# Designing a nanobody against an NTP pyrophosphohydrolase

The target is an NTP pyrophosphohydrolase from Halobacteriales: MPATHINRDRIMDRLDRLDDTYGVDNVADEVVDVDPDRFPEEIRMSRDGYDGSGHVWLVRKPEEAGPLTESMPHHAGNDRDQVLMILGRGGDQWGIPGGGREGEETYEEAALREVTEETNIGCQITEVARVRHEQRTAPGFDELLHNLRVVFDGRYEDGTIAIQPGEPLARTSGEDATIPASETDCSQ

The starting nanobody, numbered sequentially along its chain: QVQLVESGGGLVQSGDSLRLSCTASGRSIRGLALGWYRQAPGKRRELVADITGRGSTYYADSVKGRFTISRDNTKDTVYLQMNSLKPEDTAVYYCNAYDPAYAVHYWGKGTQVTVSS

In silico complex, binder last:
């Protein structure tokens, strides 16, 4: 039976818009298998705007740096660019700050909303660093649900990391400026 | 690790009400989509109701008008108020959370609901 594409035209239009705005040249196309008990719900939620996520690879220059909040170690080698990462409370995975798209938000709006809400950091989106174009499916289904997961390059503007009750912990890292292949990073 | 713990199940008579609770630990439920699923013996697990991070709700046709889902982000808890229970509602009820930012699902271990005639 032929595959049924869900959201394909809409997702491709958004990819075109990102390309027009930023010049996207790093798109990974992936087929992702989803739990068949959850897949009908993912299809339904995508129609309410849950069709991807936006994240910020947030870099702060050494001259902009100061001691970050109480959850951050101070480093003697504070002469390198810093990348903001978040850790879920009780979890052990660091991730690129970002959020799921909802309603009529753009991927930029979702990313910036979550960075501000989770960390109290202001930042400016500068480029698209990576796009993952997902086609989600499950055993026993002939549907392919299209999503985008977008990582933007961002530049620190202001703010100091503030940990709120119920918010994930945050840190900066002097990583080699290589964006992980996935929005989650297993290193601590 | 995120853990979801359901409570409030039990044995009731047809027409009775129950309220299920599911409390998350290990992270805030802010930004998560939350839902209730159920599974009767020999059947596939099916969606009962869900609620998005912004509060939009959805109900399966079989429970619409009888069940109400709600969330309290300050207590990291999602609720399922089940009214006018029928023997067909007998199942293990599972809490589910979905983090759309990372495409991750979390499941509870379930709570039994049994409705006798």
């Amino acid at each position: 039976m032929p595959a049924t594409h869900i959201n394909r035209d809409r997702i491709m239009d958004r990819l075109d818009r990102l390309d027009d705005t930023y010049g996207v040249d790093n798109v990974a196309d992936e087929v992702v298998d989803v739990d068949p008990d959850r897949f009908p719900e993912e299809i339904r939620m995508s129609r309410d705007g849950y069709d991807g996520s936006g994240h910020v690879w947030l870099v702060r220059k050494p001259e902009e740096a100061g001691p970050l909040t109480e959850s951050m170690p101070h480093h003697a080698g504070n002469d390198r660019d810093q990348v903001l990462m978040i850790l879920g409370r009780g979890g052990d995975q660091w991730g690129i700050p970002g959020g799921g798209r909802e309603g009529e938000e753009t991927y930029e709006e979702a990313a910036l909303r979550e960075v501000t809400e989770e960390t109290n950091i202001g930042c400016q989106i500068t480029e698209v660093a990576r796009v993952r174009h997902e086609q989600r499916t499950a055993p026993g289904f002939d549907e392919l649900l299209h999503n985008l997961r977008v990582v933007f390059d961002g530049r620190y503007e202001d703010g100091t990391i503030a940990i709120q009750p119920g918010e994930p912990l945050a840190r900066t890292s002097g990583e080699d400026a290589t964006i992980p292949a996935s929005e989650t990073d297993c290193s601590q | 690790q995120v853990q979801l713990v359901e409570s409030g199940g039990g044995l009731v008579q047809s027409g009775d009400s129950l309220r299920l609770s599911c409390t998350a630990s290990g992270r805030s439920i802010r930004g998560l989509a939350l839902g209730w699923y159920r599974q009767a013996p020999g059947k596939r697990r099916e969606l009962v109701a869900d609620i998005t991070g912004r509060g939009s709700t959805y109900y399966a046709d079989s429970v619409k008008g009888r069940f109400t889902i709600s969330r309290d982000n300050t207590k990291d808890t999602v609720y399922l108020q089940m009214n006018s229970l029928k023997p067909e509602d007998t199942a293990v009820y599972y809490c589910n959370a979905y983090d759309p930012a990372y495409a991750v699902h979390y499941w509870g271990k379930g709570t039994q609901v049994t409705v006798s005639s």

All structures here are computer models, and the binding outcomes are predicted from them rather than measured.

## 1. Y58R

The binder's Y58, in CDR2, rests against target R44. Is Y58R likely to harm binding?

Yes, the predicted harm is large, and no reliable complex emerges. A positive charge beside the target's arginine probably repels it.

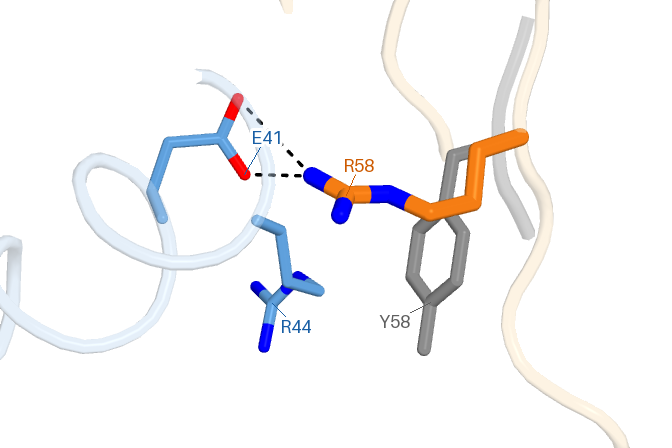
Y58R near target E41 and R44, with the old side chain gray, the new one orange and target residues blue. Each close-up shows one of several predicted models, with close polar atoms joined by dashes; the discussion ignores those that don't recur across predictions.

## 2. G26W

The binder's G26, in CDR1, has no lasting target contact. Does G26W bring a gain, a loss or no change?

Essentially no change is predicted. The tryptophan meets target R89 and G90, and binder S28 gains a backbone hydrogen bond with target G166, apparently to little benefit. G26 stays.

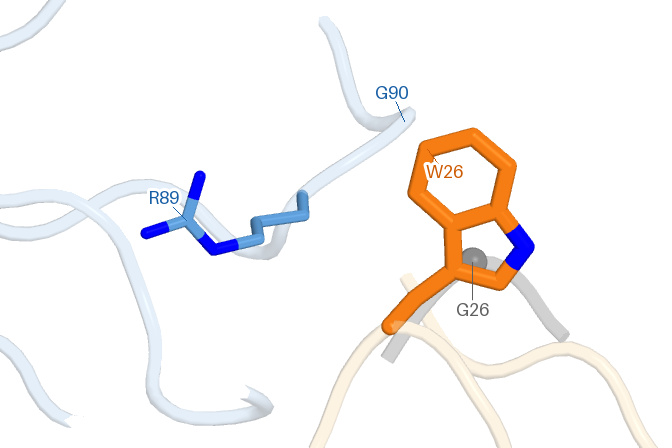
G26W beside target R89 and G90.

## 3. Y102R

In CDR3, Y102 lies against target H55, E183 and T184 and hydrogen-bonds to the backbone of I96. Would Y102R make binding worse or better?

Worse, the model says. Arginine keeps only the T184 contact, and the neighboring binder A101 loses its backbone bonds to target S53 and H55. The aromatic ring probably helps seat the whole loop.

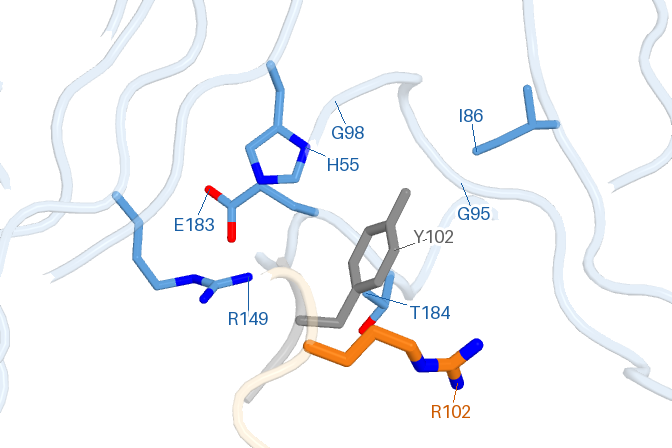
Y102R among target H55, E183 and T184.

## 4. A33L/H105R

A33 in CDR1 touches target M45, while H105 in CDR3 presses against and hydrogen-bonds to target R38 and E42. How does A33L/H105R alter the interaction?

The predicted interaction is greatly diminished, with no dependable binding position. Leucine may crowd M45, or arginine may repel R38.

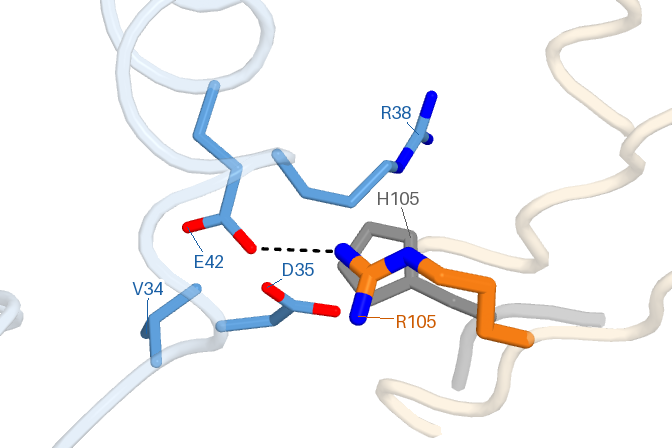
H105R near target R38 and E42.

## 5. P100K/A101H

In CDR3, P100 contacts target Y50 and G100, and A101 contacts G99. Their backbones hydrogen-bond to target R149 (from P100) and S53 and H55 (from A101). Is P100K/A101H likely to be harmful?

Yes, severely: the model cannot place this binder reliably. Larger side chains may keep the loop's backbone from approaching the target's strands.

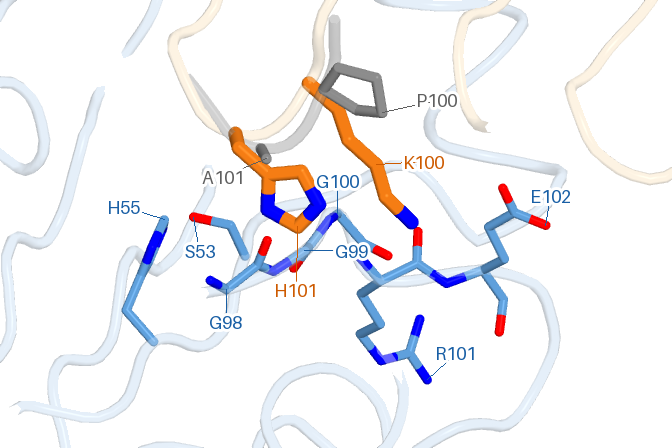
P100K/A101H overlaid on the earlier pose, near target S53, H55, G99 and G100.

## 6. R30L/Y58S

R30 in CDR1 brushes target E114, E117 and E167, and Y58 leans on target R44. Gain, loss or no change from R30L/Y58S?

A large predicted loss, with no convincing complex. The pair removes both a positive charge near an acidic patch and a broad packing surface, and either could matter.

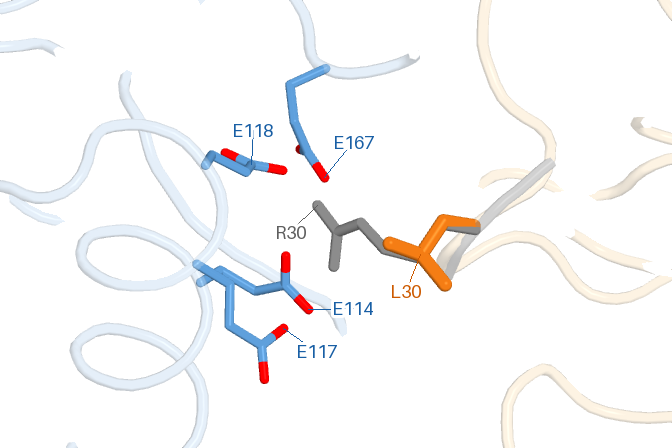
R30L overlaid on the earlier pose, near target E114, E117 and E167.

## 7. N96Y

The binder's N96, in CDR3, hydrogen-bonds to target R38. Would N96Y leave the binder worse or better at binding?

Far worse in the prediction, which finds no trustworthy arrangement. Tyrosine is probably too bulky for a spot where a short polar group meets the arginine.

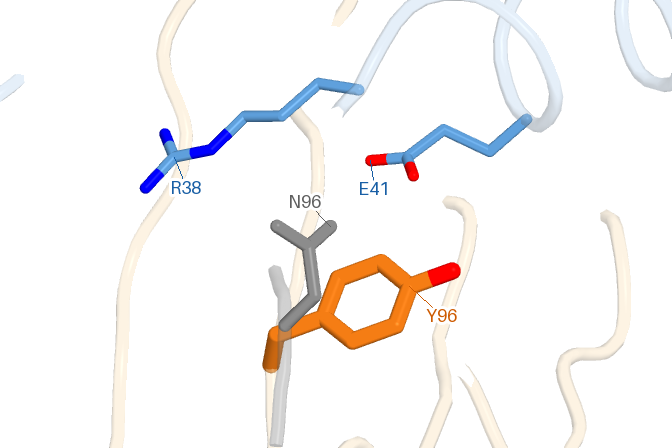
N96Y beside target R38 and E41.

## 8. A103G/H105R

A103 in CDR3 grazes target R136 and R149, while H105 bonds to target R38 and E42. What does A103G/H105R do to the interaction?

It sharply weakens the modeled interaction, leaving the pose uncertain. H105R, shared with step 4, is a suspect, though it is never tested alone.

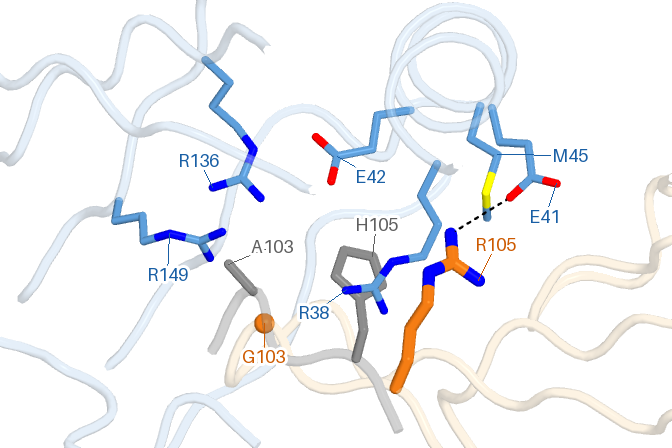
A103G/H105R with target R38, E42, R136 and R149.

## 9. H105S

The binder's H105 sits against target R38 and E42, hydrogen-bonding to both. Is H105S likely to hurt binding?

No, a large benefit is predicted, and this becomes the working design. Serine only skims R38, but binder Y98 now meets target R38, L47 meets E41, and R30 meets E117. A small side chain may let the surrounding surface settle closer, which would also fit the poor results with arginine here.

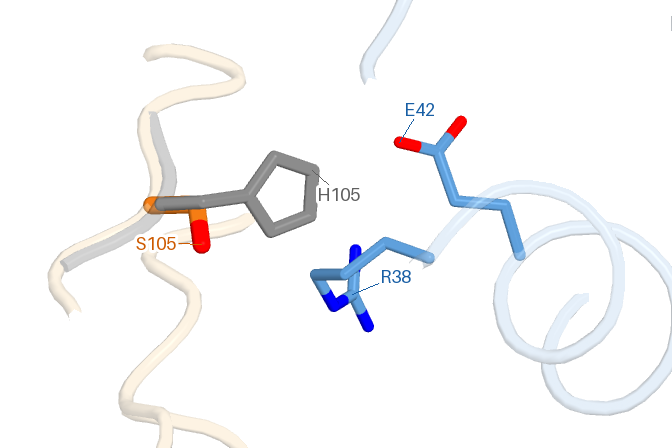
H105S beside target R38 and E42.

## 10. G31R/Y58L

G31 in CDR1 has no regular partner on the target, and Y58 contacts target R44. Gain, loss or no change from G31R/Y58L?

No real change is predicted, so neither mutation is kept. R31 forms a salt bridge with target E114, and leucine still meets R44. However, binder N96 and W107 stop packing against target R38, and R30 against E117, so gains and losses may cancel.

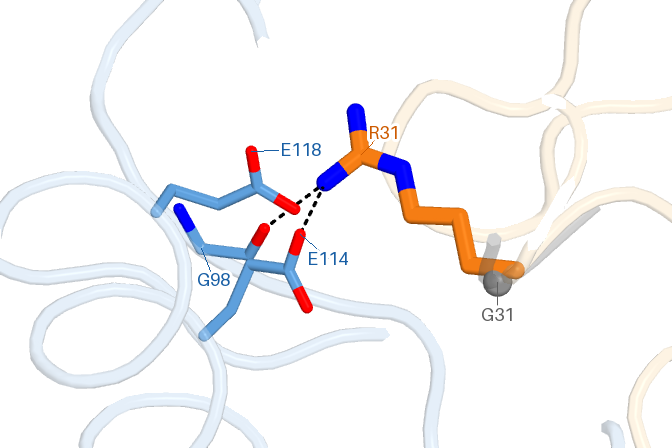
G31R near target E114 and E118.

## 11. A33L/A101Q

A33 now lightly contacts target M45, while A101 touches G99 and bonds through its backbone to S53 and H55. Would A33L/A101Q make binding worse or better?

Much worse, by prediction. L33 meets M45, and Q101 hydrogen-bonds to target G98 and R149 instead of S53 and H55. The pose shifts, and binder Y102 loses its hold on target H55 and I96. The added bulk probably displaces CDR3, though either mutation could be responsible.

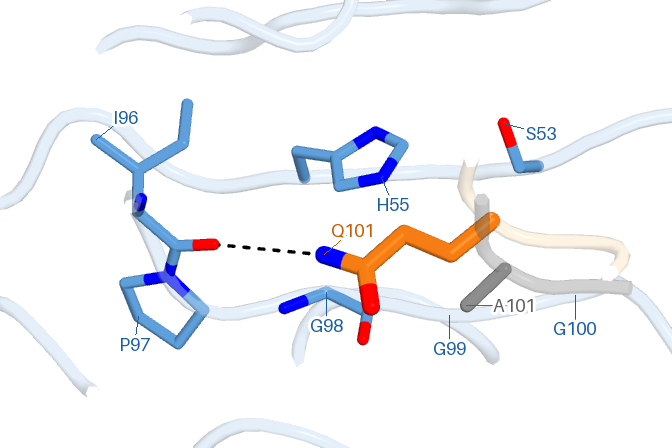
A101Q among target S53, H55, G98 and G99.

## 12. D50Y/Y58F

In CDR2, D50 forms a salt bridge with target R44 but sits near the like-charged E41. Y58 also contacts R44. How does D50Y/Y58F affect the interaction?

The predicted interaction falls off steeply, and no clear pose survives. Losing the salt bridge may outweigh any relief from E41, but the missing hydroxyl at position 58 could also contribute.

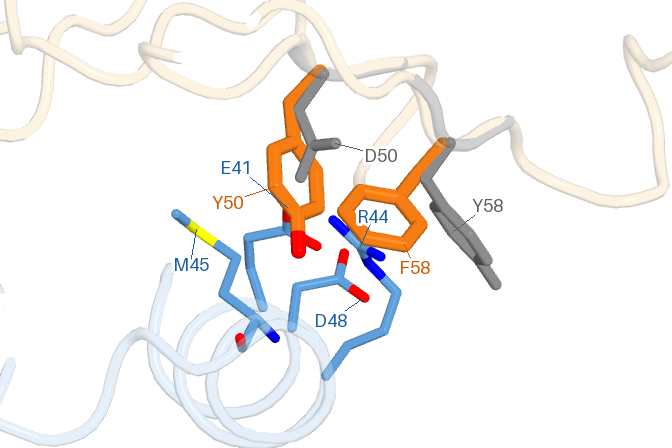
D50Y/Y58F overlaid on the earlier pose, near target E41 and R44.

## 13. T52P/A101I

T52 in CDR2 lies against target Y50, and A101 sits by target S53, H55 and G99. Is T52P/A101I likely to damage binding?

Yes, heavy damage is predicted, with no credible complex. Proline may distort CDR2, and branched isoleucine may not fit where alanine does.

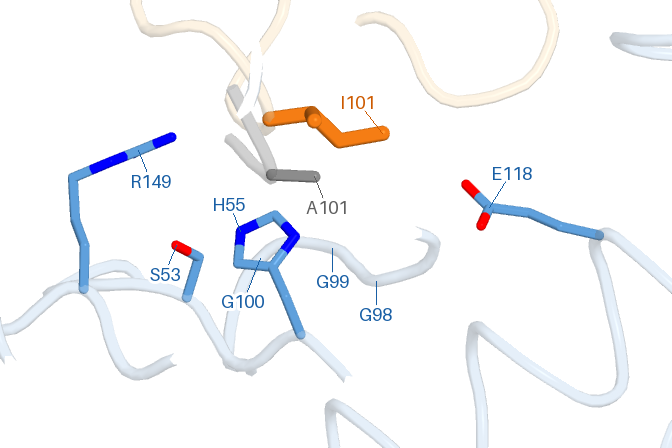
A101I near target S53, H55 and G99.

## 14. Y58F/P100N

Y58 contacts target R44, while P100 touches target G100 and makes a backbone bond to R149. Gain, loss or no change from Y58F/P100N?

A large loss is predicted, and the binder's placement becomes unreliable. Proline's rigidity may hold CDR3 in shape, but Y58F, also present in step 12, cannot be ruled out.

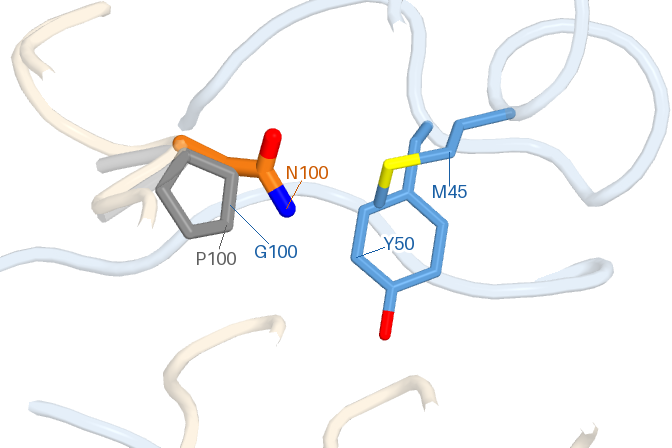
P100N overlaid on the earlier pose, near target M45, Y50 and G100.

## 15. I29V/A103G

I29 in CDR1 makes no consistent target contact, and A103 just reaches target R136 and R149. Would I29V/A103G make the binder worse or better?

Better, according to the model, and both mutations join H105S in the working design. V29 still has no steady partner, while G103 gains a backbone hydrogen bond to target R136. Binder R30 lets go of target E117, and N96 packs less against R38. Glycine's flexibility may permit the new bond, though the credit belongs to the pair.

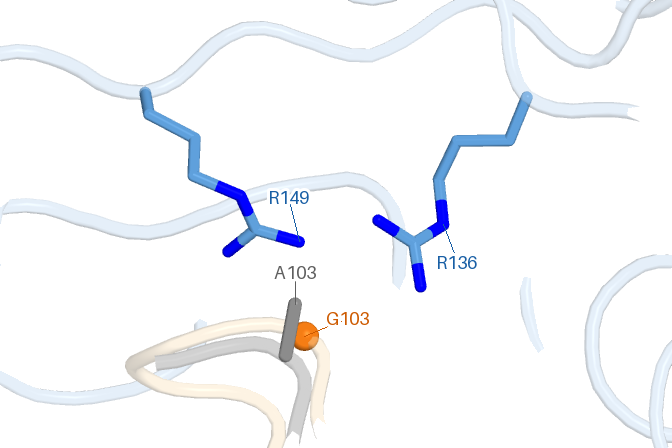
A103G beside target R136 and R149.

## 16. A33S

In the working design, A33 rests against target M45. How does A33S change the interaction?

The predicted interaction is essentially unaltered, so alanine stays. Serine lightly touches target R38 and M45. Binder R30 gains a salt bridge to target E117, while R54 loses one to E105. Small size may matter more than polarity at position 33.

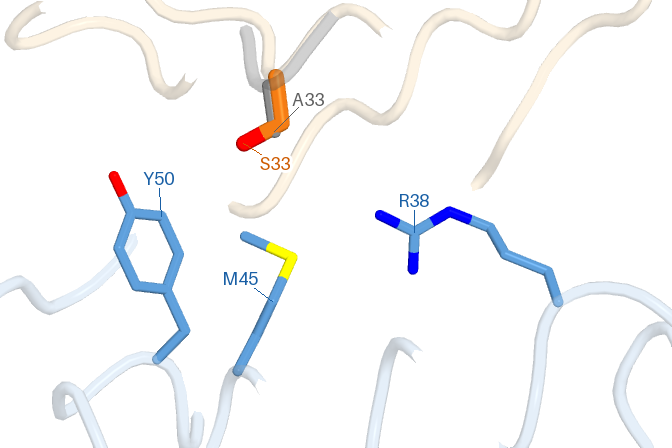
A33S near target R38, M45 and Y50.

## 17. A101P

The binder's A101 touches target G99, and its backbone hydrogen-bonds to S53 and H55. Is A101P likely to be harmful?

Yes, very harmful in the model, which yields no secure pose. Proline lacks a backbone NH and restricts the chain's shape, probably disrupting those bonds. Together with the earlier variants, this suggests a tight site that needs both little bulk and an ordinary backbone.

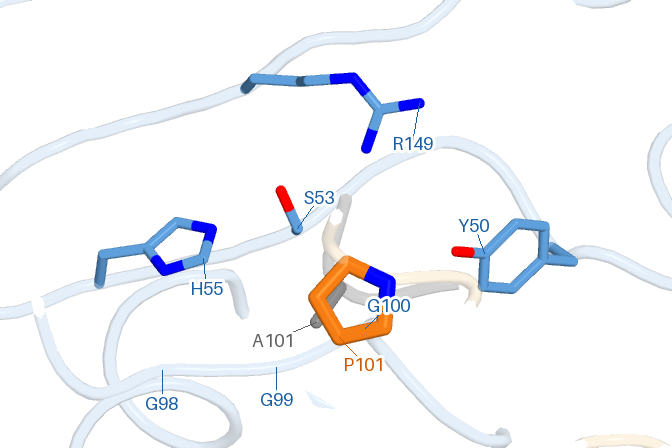
A101P among target S53, H55 and G99.

## 18. G26W/R54Y

G26 now grazes target R89, while R54 in CDR2 forms salt bridges with target E102 and E105. Gain, loss or no change from G26W/R54Y?

A predicted loss, so the pair is dropped. Y54 meets target D48 and G49, W26 brushes E167, and the pose shifts. Binder R30 takes over E102, but the links from binder S28, R45 and L47 to target G166, D37 and E41 disappear. Since G26W alone was neutral in an earlier design, losing R54's charge is the likelier cause.

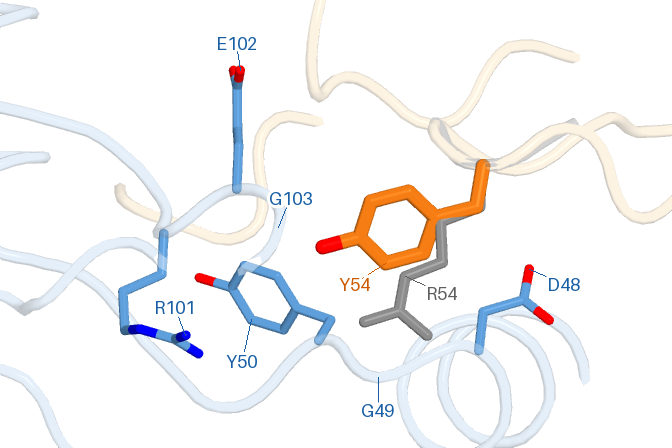
R54Y with the old binder overlaid on the new pose, near target D48, G49 and E102.

## What the predictions favor

The best design comes from step 15 and carries I29V/A103G/H105S. It is predicted to bind far better than the start, with a confidently modeled interface.

Its sequence: QVQLVESGGGLVQSGDSLRLSCTASGRSVRGLALGWYRQAPGKRRELVADITGRGSTYYADSVKGRFTISRDNTKDTVYLQMNSLKPEDTAVYYCNAYDPAYGVSYWGKGTQVTVSS

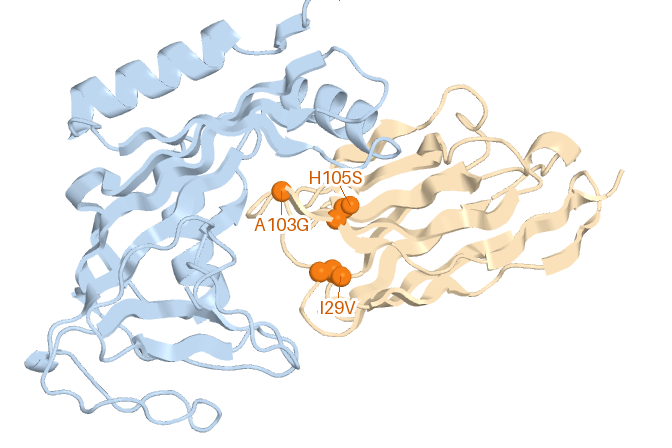
The final complex, with the target pale blue, the binder pale orange and side chains that differ from the start as orange spheres.

The predictions favor a CDR3 whose backbone lies close to the target's strands. Binder P100 bonds to target R149, a small A101 to S53 and H55, and G103 to R136. The aromatic Y102 anchors the loop against target H55, E183 and T184.

Along the target helix bearing R38 and M45, the models prefer compact binder residues: serine at 105, asparagine at 96, and alanine or serine at 33. Binder Y98 supplies the packing against target R38 and E42.

Around these contacts, complementary charges appear useful. Binder D50 pairs with target R44, supported by Y58, while binder R54 pairs with target E102 and E105. Binder R30 reaches target E167, and the framework's R44 and R45 meet target D37.

The predictions argue against arginine at binder 58, 102 and probably 105, against bulk at 96 and probably 33 and 101, and against proline at 101. Extra contacts from 26 or 31 bring no evident benefit, whereas the largest predicted gain comes from making a side chain smaller.